# Fitting a nanobody to an RNA-binding S4 domain

How does a binder cover oily side chains when charged ones crowd around them? Burying hydrocarbon is generally favorable, but stripping water from a charge is costly unless a polar partner takes its place. The RNA-binding S4 domain-containing protein from a candidate division TA06 bacterium poses this problem, with a site that mixes hydrophobic, basic and acidic residues.

The target sequence: MRLDLFLKTSRLIRKRTFAKKVCDAGLVKVDGQNARPAKEIREGQTISIQTPTRLLEVKVVRIPKGNVSKNDAVSLYQIIKDEYQE

The starting nanobody: QVQLQESGGGLVQAGGSLRLSCAASGSTISSYRMGWYRQAPGKQRELVAHSFSSGIVQYADSVKGRFTISRDNAKNTVYLQMNSLKPEDTAVYYCNARDKDGLFFGDPYWGQGTQVTVSS

Here is the predicted structure of the unmutated complex.
């Protein structure tokens, strides 16, 4: 599954167009490496999103085959770190 | 638009317990992702616990097994039960709410915080 689609499907980011913008801005890393929206995501990888005000890191728990319900979206990842920067 | 007010902080000895409350007003929290964060002096504000609107909860590793987040939607209130407290749990604890937007975008709503001090 593409990174931008995973970010939307997991509801980490509400809109896919926003997910693409965040990736294109260099704010998203996969396993510590900057990642393009088209990056293929696999179970066990770490996705980090870093802005001037926040660091969010999640572990990919499951790759869905399609859309998931709001309730199931949280099961796709485990939050490793969620920090607000000063 | 939601307003949050924390209470229940204080001074407690190591090994003790406290229960924090976060009363919400202005909107119901039933569809909100609620959370507790904490900030010690000179450190960044860090996650303690999330309560998702689905009923799923997630904890920071440092508090897992000791802290329990819960909510009472009828009272529009979120709780943090803190057991087996350690001096490193000393911080200002903040309640946080996000509406049905995703984790990363949209404005968070914060309470003013409640001080927790754990003495050895």
């Amino acid at each position: 599954m593409r990174l931008d689609l995973f970010l939307k499907t997991s509801r980490l980011i509400r809109k896919r167009t926003f997910a693409k913008k965040v990736c294109d801005a260099g704010l998203v890393k996969v396993d510590g490496q900057n990642a393009r929206p088209a990056k293929e995501i696999r179970e066990g990888q770490t996705i980090s999103i870093q802005t001037p005000t926040r660091l969010l890191e999640v572990k990919v728990v499951r790759i869905p085959k399609g859309n998931v319900s709001k309730n199931d979206a949280v099961s796709l990842y485990q939050i490793i770190k969620d920090e607000y920067q000063e | 638009q939601v307003q949050l007010q924390e209470s229940g902080g204080g001074l407690v000895q190591a090994g003790g317990s406290l229960r924090l409350s976060c009363a919400a007003s202005g909107s119901t929290i039933s569809s909100y992702r609620m959370g507790w964060y904490r900030q010690a002096p000179g450190k960044q504000r860090e996650l303690v616990a999330h309560s998702f609107s689905s009923g799923i909860v997630q904890y920071a590793d440092s508090v897992k097994g000791r802290f329990t987040i819960s909510r009472d939607n009828a009272k529009n209130t979120v709780y943090l039960q803190m057991n087996s407290l350690k001096p490193e749990d000393t911080a200002v604890y903040y309640c946080n709410a996000r509406d049905k937007d995703g984790l990363f975008f949209g404005d968070p709503y914060w309470g003013q915080g409640t001080q927790v001090t754990v003495s050895s």

All structures and binding effects here are computed, and none is measured. Numbering is sequential along each chain and follows no antibody scheme.

At the start, the nanobody's framework lies along the target strand from Asp82 to Gln85. Its CDR2 loop meets target Asn71, Val74 and Ile79, while CDR3 reaches target Leu12, Ile13, Phe18, Ile49, Arg54 and Leu56. Each trial mutates the running best, initially this design, and is judged against it.

## The CDR2 and CDR3 contact surfaces

Does F52K/F104L improve recognition of the target? No, predicted recognition is far worse. Binder Phe52 originally rests on target Val74, and binder Phe104 on target Ile49, Arg54 and Leu56. The mutant cannot be placed reliably, so there are no new contacts to read, and neither mutation can be blamed alone.

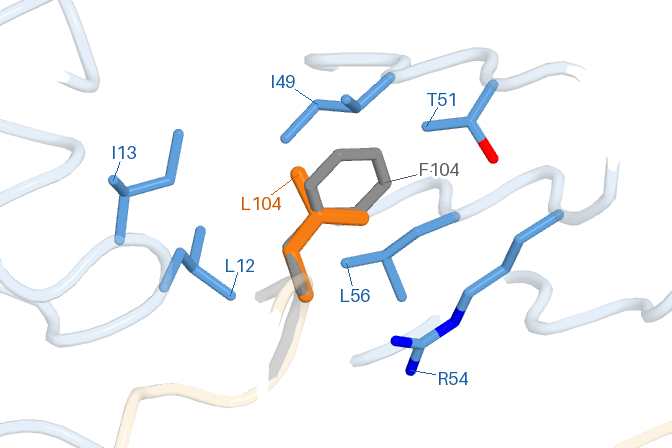
F104L near target Ile49, Arg54 and Leu56, with the old side chain gray, the new one orange and target residues blue. Each close-up shows one of several predicted models, with close polar atoms joined by dashes; only those that persist from model to model count as bonds in the text.

Is R33L/F104N a gain-of-affinity pair? No, it reduces predicted affinity. Position 33 in CDR1 has no lasting contact either way. Asn104 makes a backbone hydrogen bond to target Arg54 but gives up the phenylalanine's packing. Binder Phe105 picks up some of that surface, apparently too little to offset a small amide replacing a hydrophobic ring.

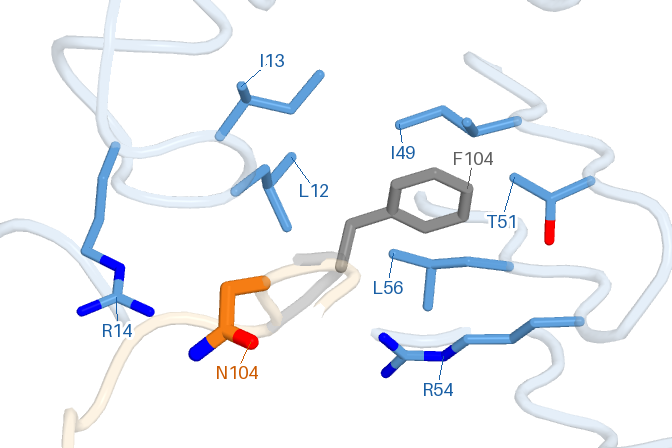
F104N among target Ile49, Thr51, Arg54 and Leu56.

Does F52Y/S53V make a better, worse or equivalent binder? A worse one, by prediction. In CDR2, Tyr52 keeps the contact with target Val74, while position 53 goes from grazing target Lys70 to grazing Asn71. Binder His50 loses its hold on target Ile79 and Asp82, suggesting that the added bulk shifts the loop.

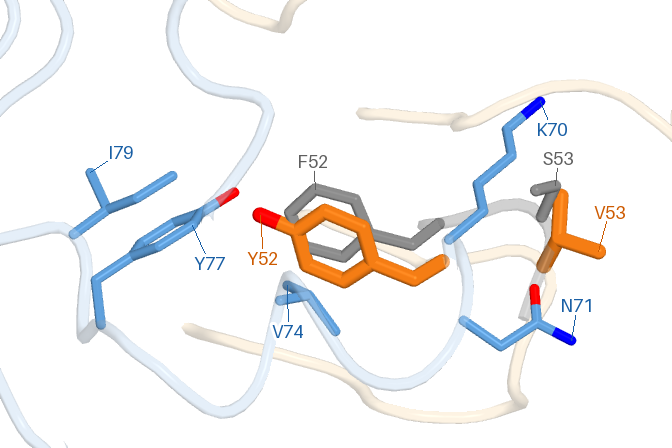
F52Y/S53V beside target Lys70, Asn71 and Val74.

Gain, loss or no change from S54W/L103V? Essentially no change in predicted binding. Binder Trp54 leans on target Lys70, where serine met Asn71. The shorter Val103 keeps target Leu12, lets go of Leu56 and Ile79, and adds a backbone hydrogen bond with Arg11. These exchanges may simply cancel.

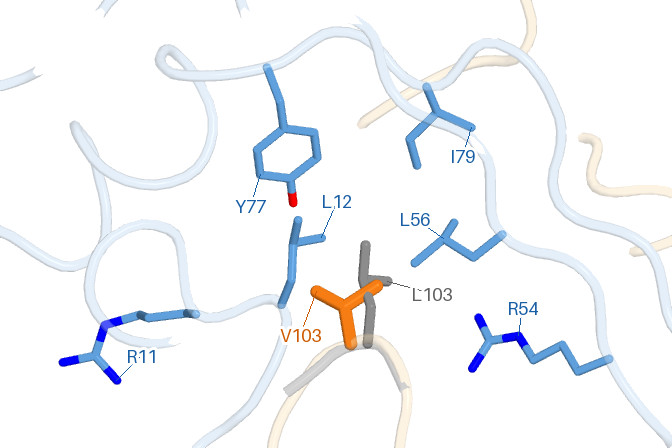
L103V with target Arg11, Leu12, Leu56 and Ile79.

Does H50F improve recognition? No, modelled recognition is about the same. The new CDR2 ring still sits against target Ile79 but cannot make histidine's hydrogen bond to target Asp82. That bond seems to contribute little on balance, and the starting design remains the running best.

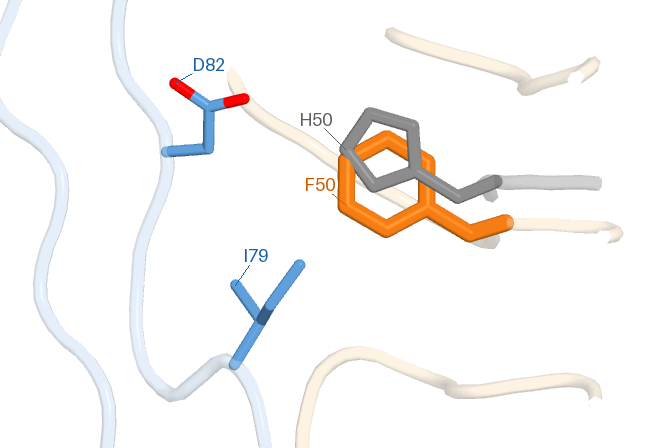
H50F next to target Ile79 and Asp82.

## CDR3 and the target's Arg11–Arg14 loop

Is G102H a gain-of-affinity mutation? No, predicted affinity is about unchanged. Binder Gly102 only brushes target Arg11, whereas histidine lies against Arg14, and binder Asp101 gains a salt bridge to target Lys70. Giving up glycine's backbone freedom may offset the new contacts.

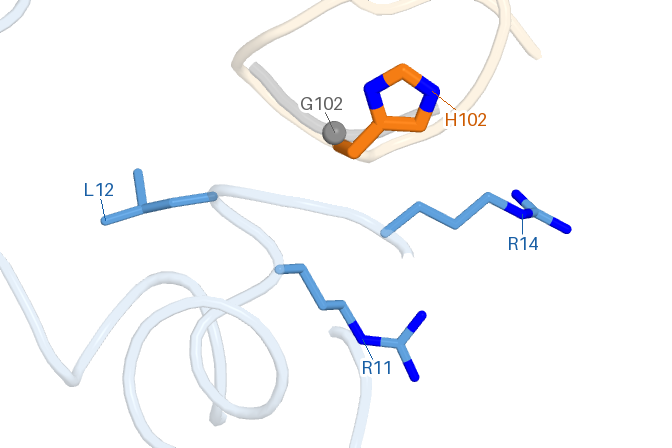
G102H beside target Arg11, Leu12 and Arg14.

Is the binder better, worse or equivalent with G106D? It is predicted to be better, and becomes the running best. Gly106 has no stable partner, but aspartate forms a salt bridge with target Arg14. Binder Leu103 and Phe104 also gain backbone hydrogen bonds, to target Arg11 and Arg54 respectively. A carboxylate suits this basic loop and plausibly helps seat the rest of CDR3.

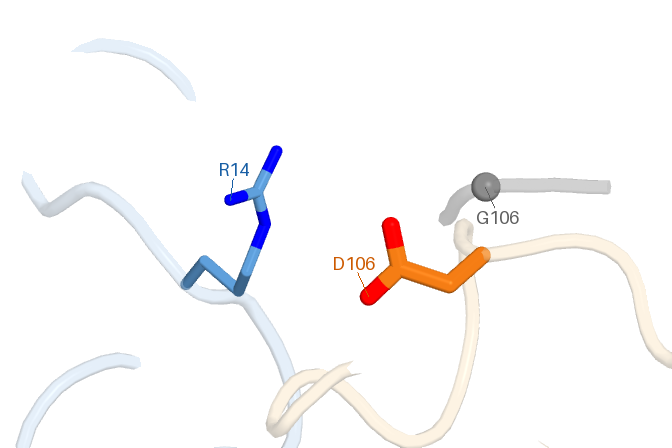
G106D and target Arg14.

Gain, loss or no change from R98K/L103M? A predicted gain, and both mutations join the running best. Binder Lys98 loses arginine's hydrogen bond to target Tyr84 and remains near the similarly charged target Arg54. Met103 trades leucine's packing against target Leu12, Leu56 and Tyr77 for Arg11 and Arg14. Flexible methionine may suit the hydrocarbon stems of those arginines, though this trial cannot divide the credit.

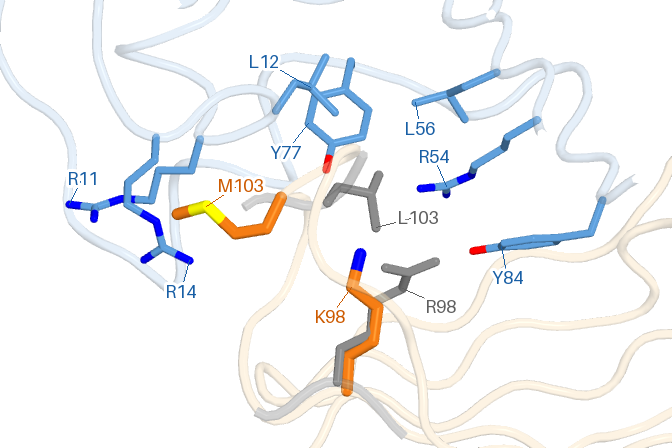
R98K/L103M with target Arg11, Arg14, Arg54 and Tyr84.

## The CDR3 rings and their neighbors

Does F105N improve recognition? No, predicted recognition falls sharply. Binder Phe105 nestles among target Ile13, Phe18, Val22 and Thr51, while asparagine merely skims Arg14. New salt bridges from binder Asp101 to target Arg11 and Lys70 do not rescue the design, which suggests that covering this largely nonpolar patch matters more.

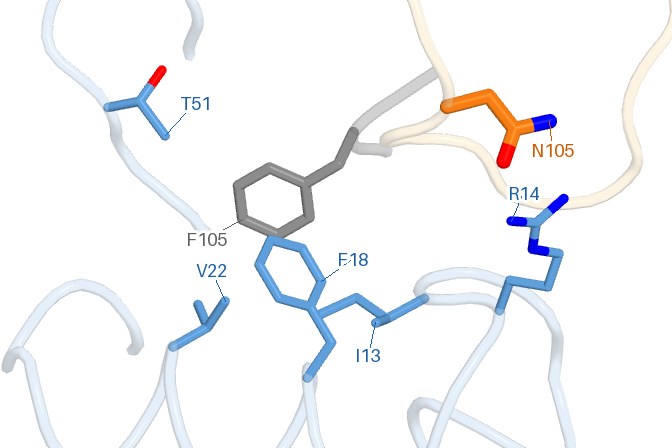
F105N with target Ile13, Arg14, Phe18, Val22 and Thr51.

Is G102H a gain-of-affinity mutation in the updated loop? No, here it reduces predicted affinity. Glycine lightly touches target Arg11, Leu12 and Tyr77, whereas histidine grazes only Arg11, without its earlier packing on Arg14. Binder Ser54 also leaves target Asn71. The effect of a mutation appears to depend on its neighbors.

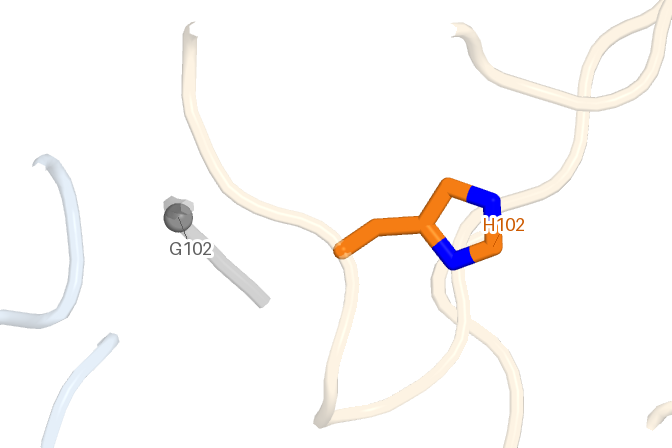
G102H, with the old binder laid onto the new pose and no target residue close enough to draw.

Better, worse or equivalent with K100T/F104N? Far worse, by prediction. Thr100 removes a positive charge near target Arg14, which ought to ease repulsion. However, Asn104 loses the ring's packing against target Ile49, Thr51, Arg54 and Leu56, and binder Phe105 slips off target Phe18 and Val22. The missing ring is the likelier cause, although it is not isolated here.

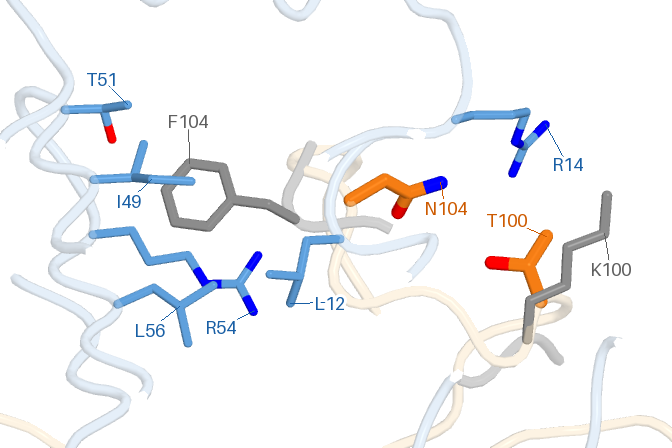
K100T/F104N with target Arg14, Ile49, Thr51, Arg54 and Leu56.

Gain, loss or no change from F105W? A loss in predicted binding. Tryptophan keeps target Phe18, Val22 and Thr51 and reaches Leu27, but gives up Ile13. The setback is milder than with asparagine, so this patch seems to favor a hydrophobic ring, preferably one of phenylalanine's size.

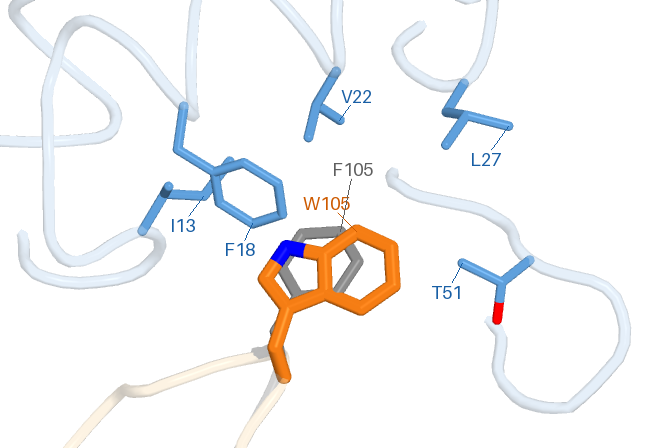
F105W among target Ile13, Phe18, Val22, Leu27 and Thr51.

Does D101S improve recognition? No, modelled recognition worsens. In the running best, Asp101 rests against target Val74, while serine makes only glancing contact with target Arg11 and Lys70. Both the lost packing and the loss of negative charge in basic surroundings could contribute.

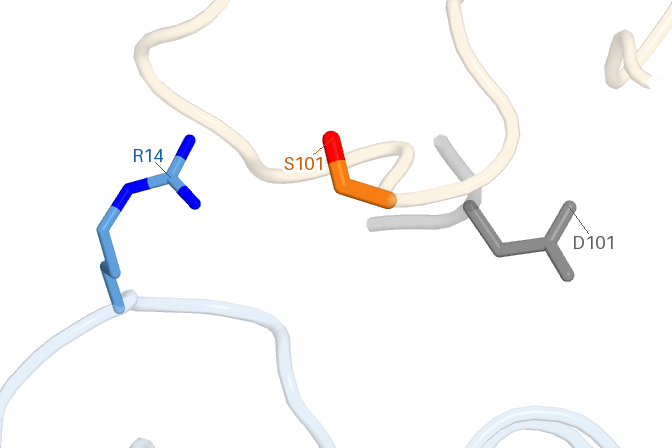
D101S and target Arg14, with the old binder laid onto the new pose.

## Around target Lys70 and Val74

Is F52R/D107A a gain-of-affinity pair? Yes, predicted affinity improves, and this becomes the running best. Binder Arg52 lies on target Val74 as phenylalanine did, and position 107 in CDR3 has no persistent contact before or after. Elsewhere, binder Asp101 gains a salt bridge to target Lys70, and binder Met103 reaches target Ile13. The benefit may therefore be indirect, and neither mutation can claim it alone.

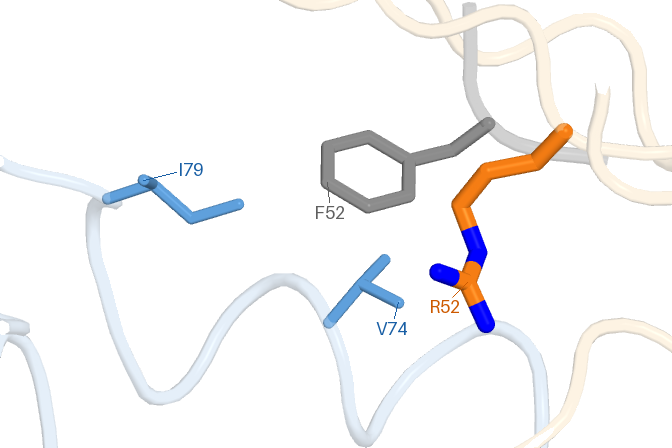
F52R near target Val74 and Ile79.

Does D101G make a better, worse or equivalent binder? A worse one, as computed. Binder Asp101 both packs against target Lys70 and pairs with its charge, while glycine scarcely reaches it. A new salt bridge between binder Lys98 and target Asp82 apparently fails to compensate. As with serine, removing the carboxylate seems costly.

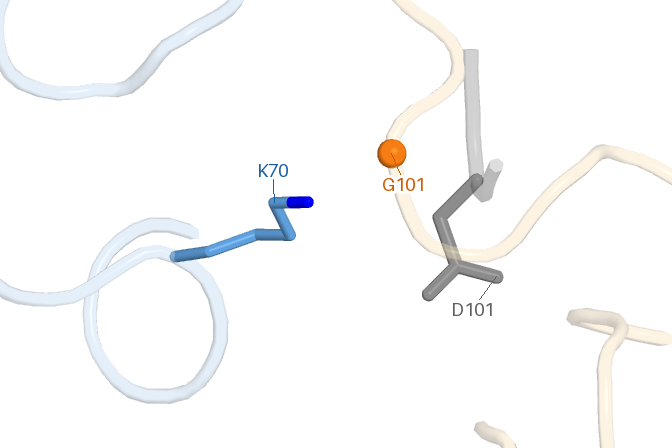
D101G beside target Lys70.

## The middle of CDR3 and the adjoining CDR2

Gain, loss or no change from M103L? A predicted loss. Leucine retains target Ile13 and Arg14 but drops methionine's packing on Arg11, and the salt bridge from binder Asp106 to target Arg14 disappears. This reversal isolates position 103 and suggests that an unbranched chain fits the target's loop better in this setting.

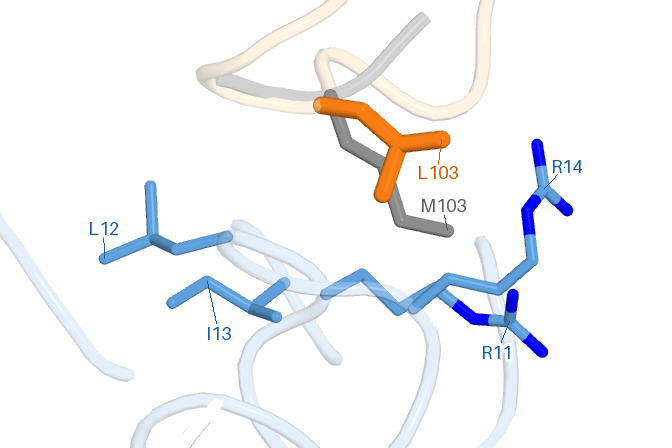
M103L against target Arg11, Leu12, Ile13 and Arg14.

Does F104L alone improve recognition? No, predicted recognition is far worse. Leucine touches target Leu12 and Leu56, but loses the ring's packing on Ile49, Thr51 and Arg54, along with the backbone hydrogen bond to Leu12. Being hydrophobic appears insufficient here without the right reach and shape.

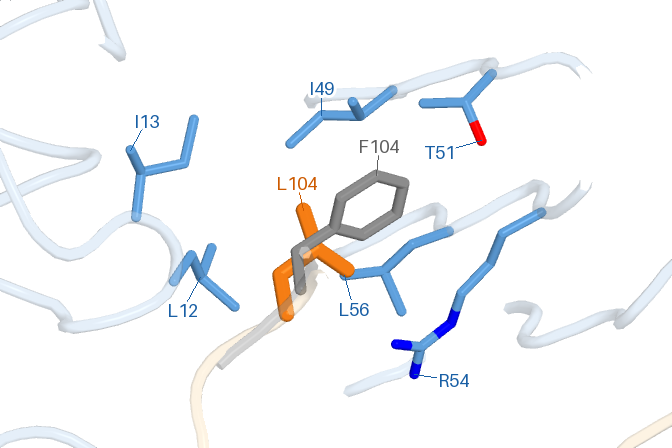
F104L among target Leu12, Ile49, Thr51, Arg54 and Leu56.

Is R52F/D101G a gain-of-affinity pair? No, it lowers predicted affinity. Binder Phe52 keeps the contact with target Val74, while Gly101 forfeits the salt bridge to target Lys70. Since D101G is already unfavorable alone, this says little about which residue is preferable at position 52.

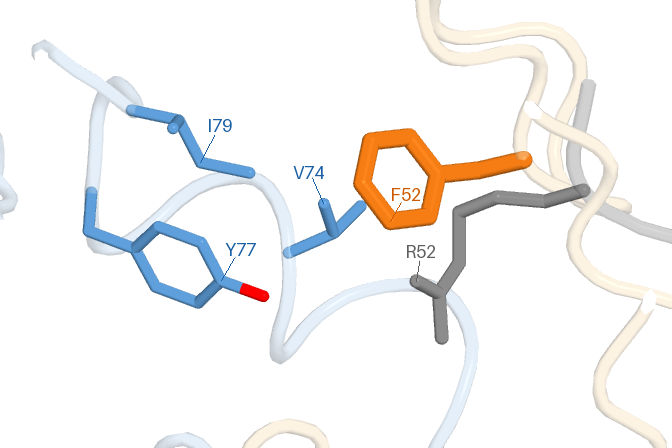
R52F near target Val74, Tyr77 and Ile79.

Better, worse or equivalent with F104W? The prediction is far worse. Tryptophan lies against target Leu12, Arg54 and Leu56 but misses Ile49 and Thr51, and its backbone pairing moves from target Leu12 to Arg11. The larger ring probably cannot settle where phenylalanine does.

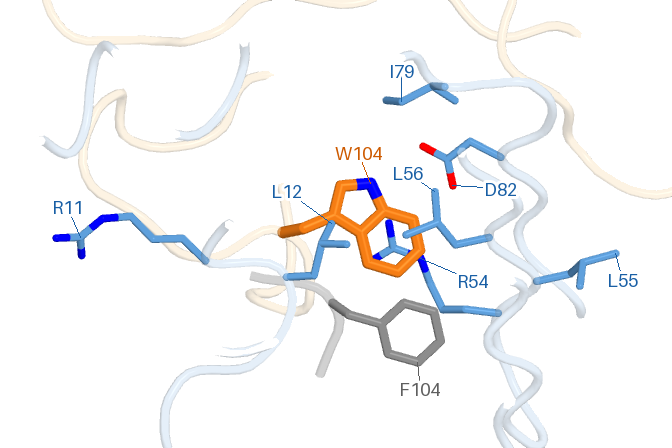
F104W with target Arg11, Leu12, Arg54 and Leu56.

## What this target wants from a binder

The overall best design carries F52R/R98K/L103M/G106D/D107A. It is predicted to bind far better than the start, and its interface is modelled with confidence.

Its sequence: QVQLQESGGGLVQAGGSLRLSCAASGSTISSYRMGWYRQAPGKQRELVAHSRSSGIVQYADSVKGRFTISRDNAKNTVYLQMNSLKPEDTAVYYCNAKDKDGMFFDAPYWGQGTQVTVSS

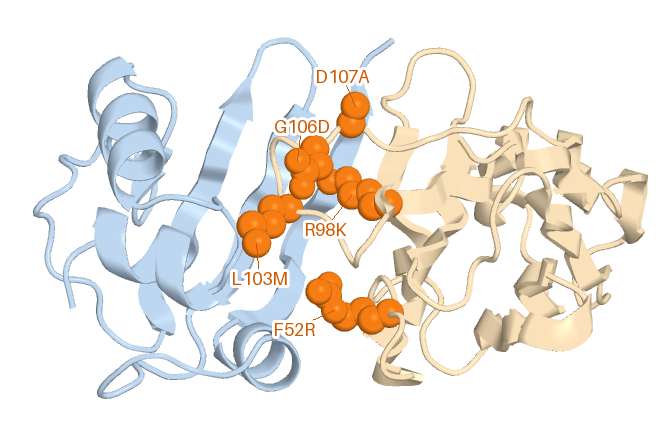
The whole final complex, with the target pale blue, the binder pale orange and side chains that differ from the start as orange spheres.

Above all, the predictions favor phenylalanine at binder positions 104 and 105. Phe104 covers target Ile49, Thr51, Arg54 and Leu56, while Phe105 covers target Ile13, Phe18, Val22 and Thr51. Around these rings, they favor a flexible Met103 against the target's arginine loop and acidic side chains facing its positive charges: Asp106 for target Arg14, and Asp101 for target Lys70.

Framework residues Tyr37, Gln44, Arg45, Leu47 and Trp110 hold the target's Asp82–Glu86 stretch in the model, though no trial tests them. Binder Arg52, Lys98 and Ala107 arrive in paired mutations, so their individual worth is uncertain.

The predictions argue against shrinking or enlarging either CDR3 phenylalanine, replacing it with a polar residue, or removing the acid at binder position 101. Extra bulk at binder position 102 brings no predicted benefit and can hurt.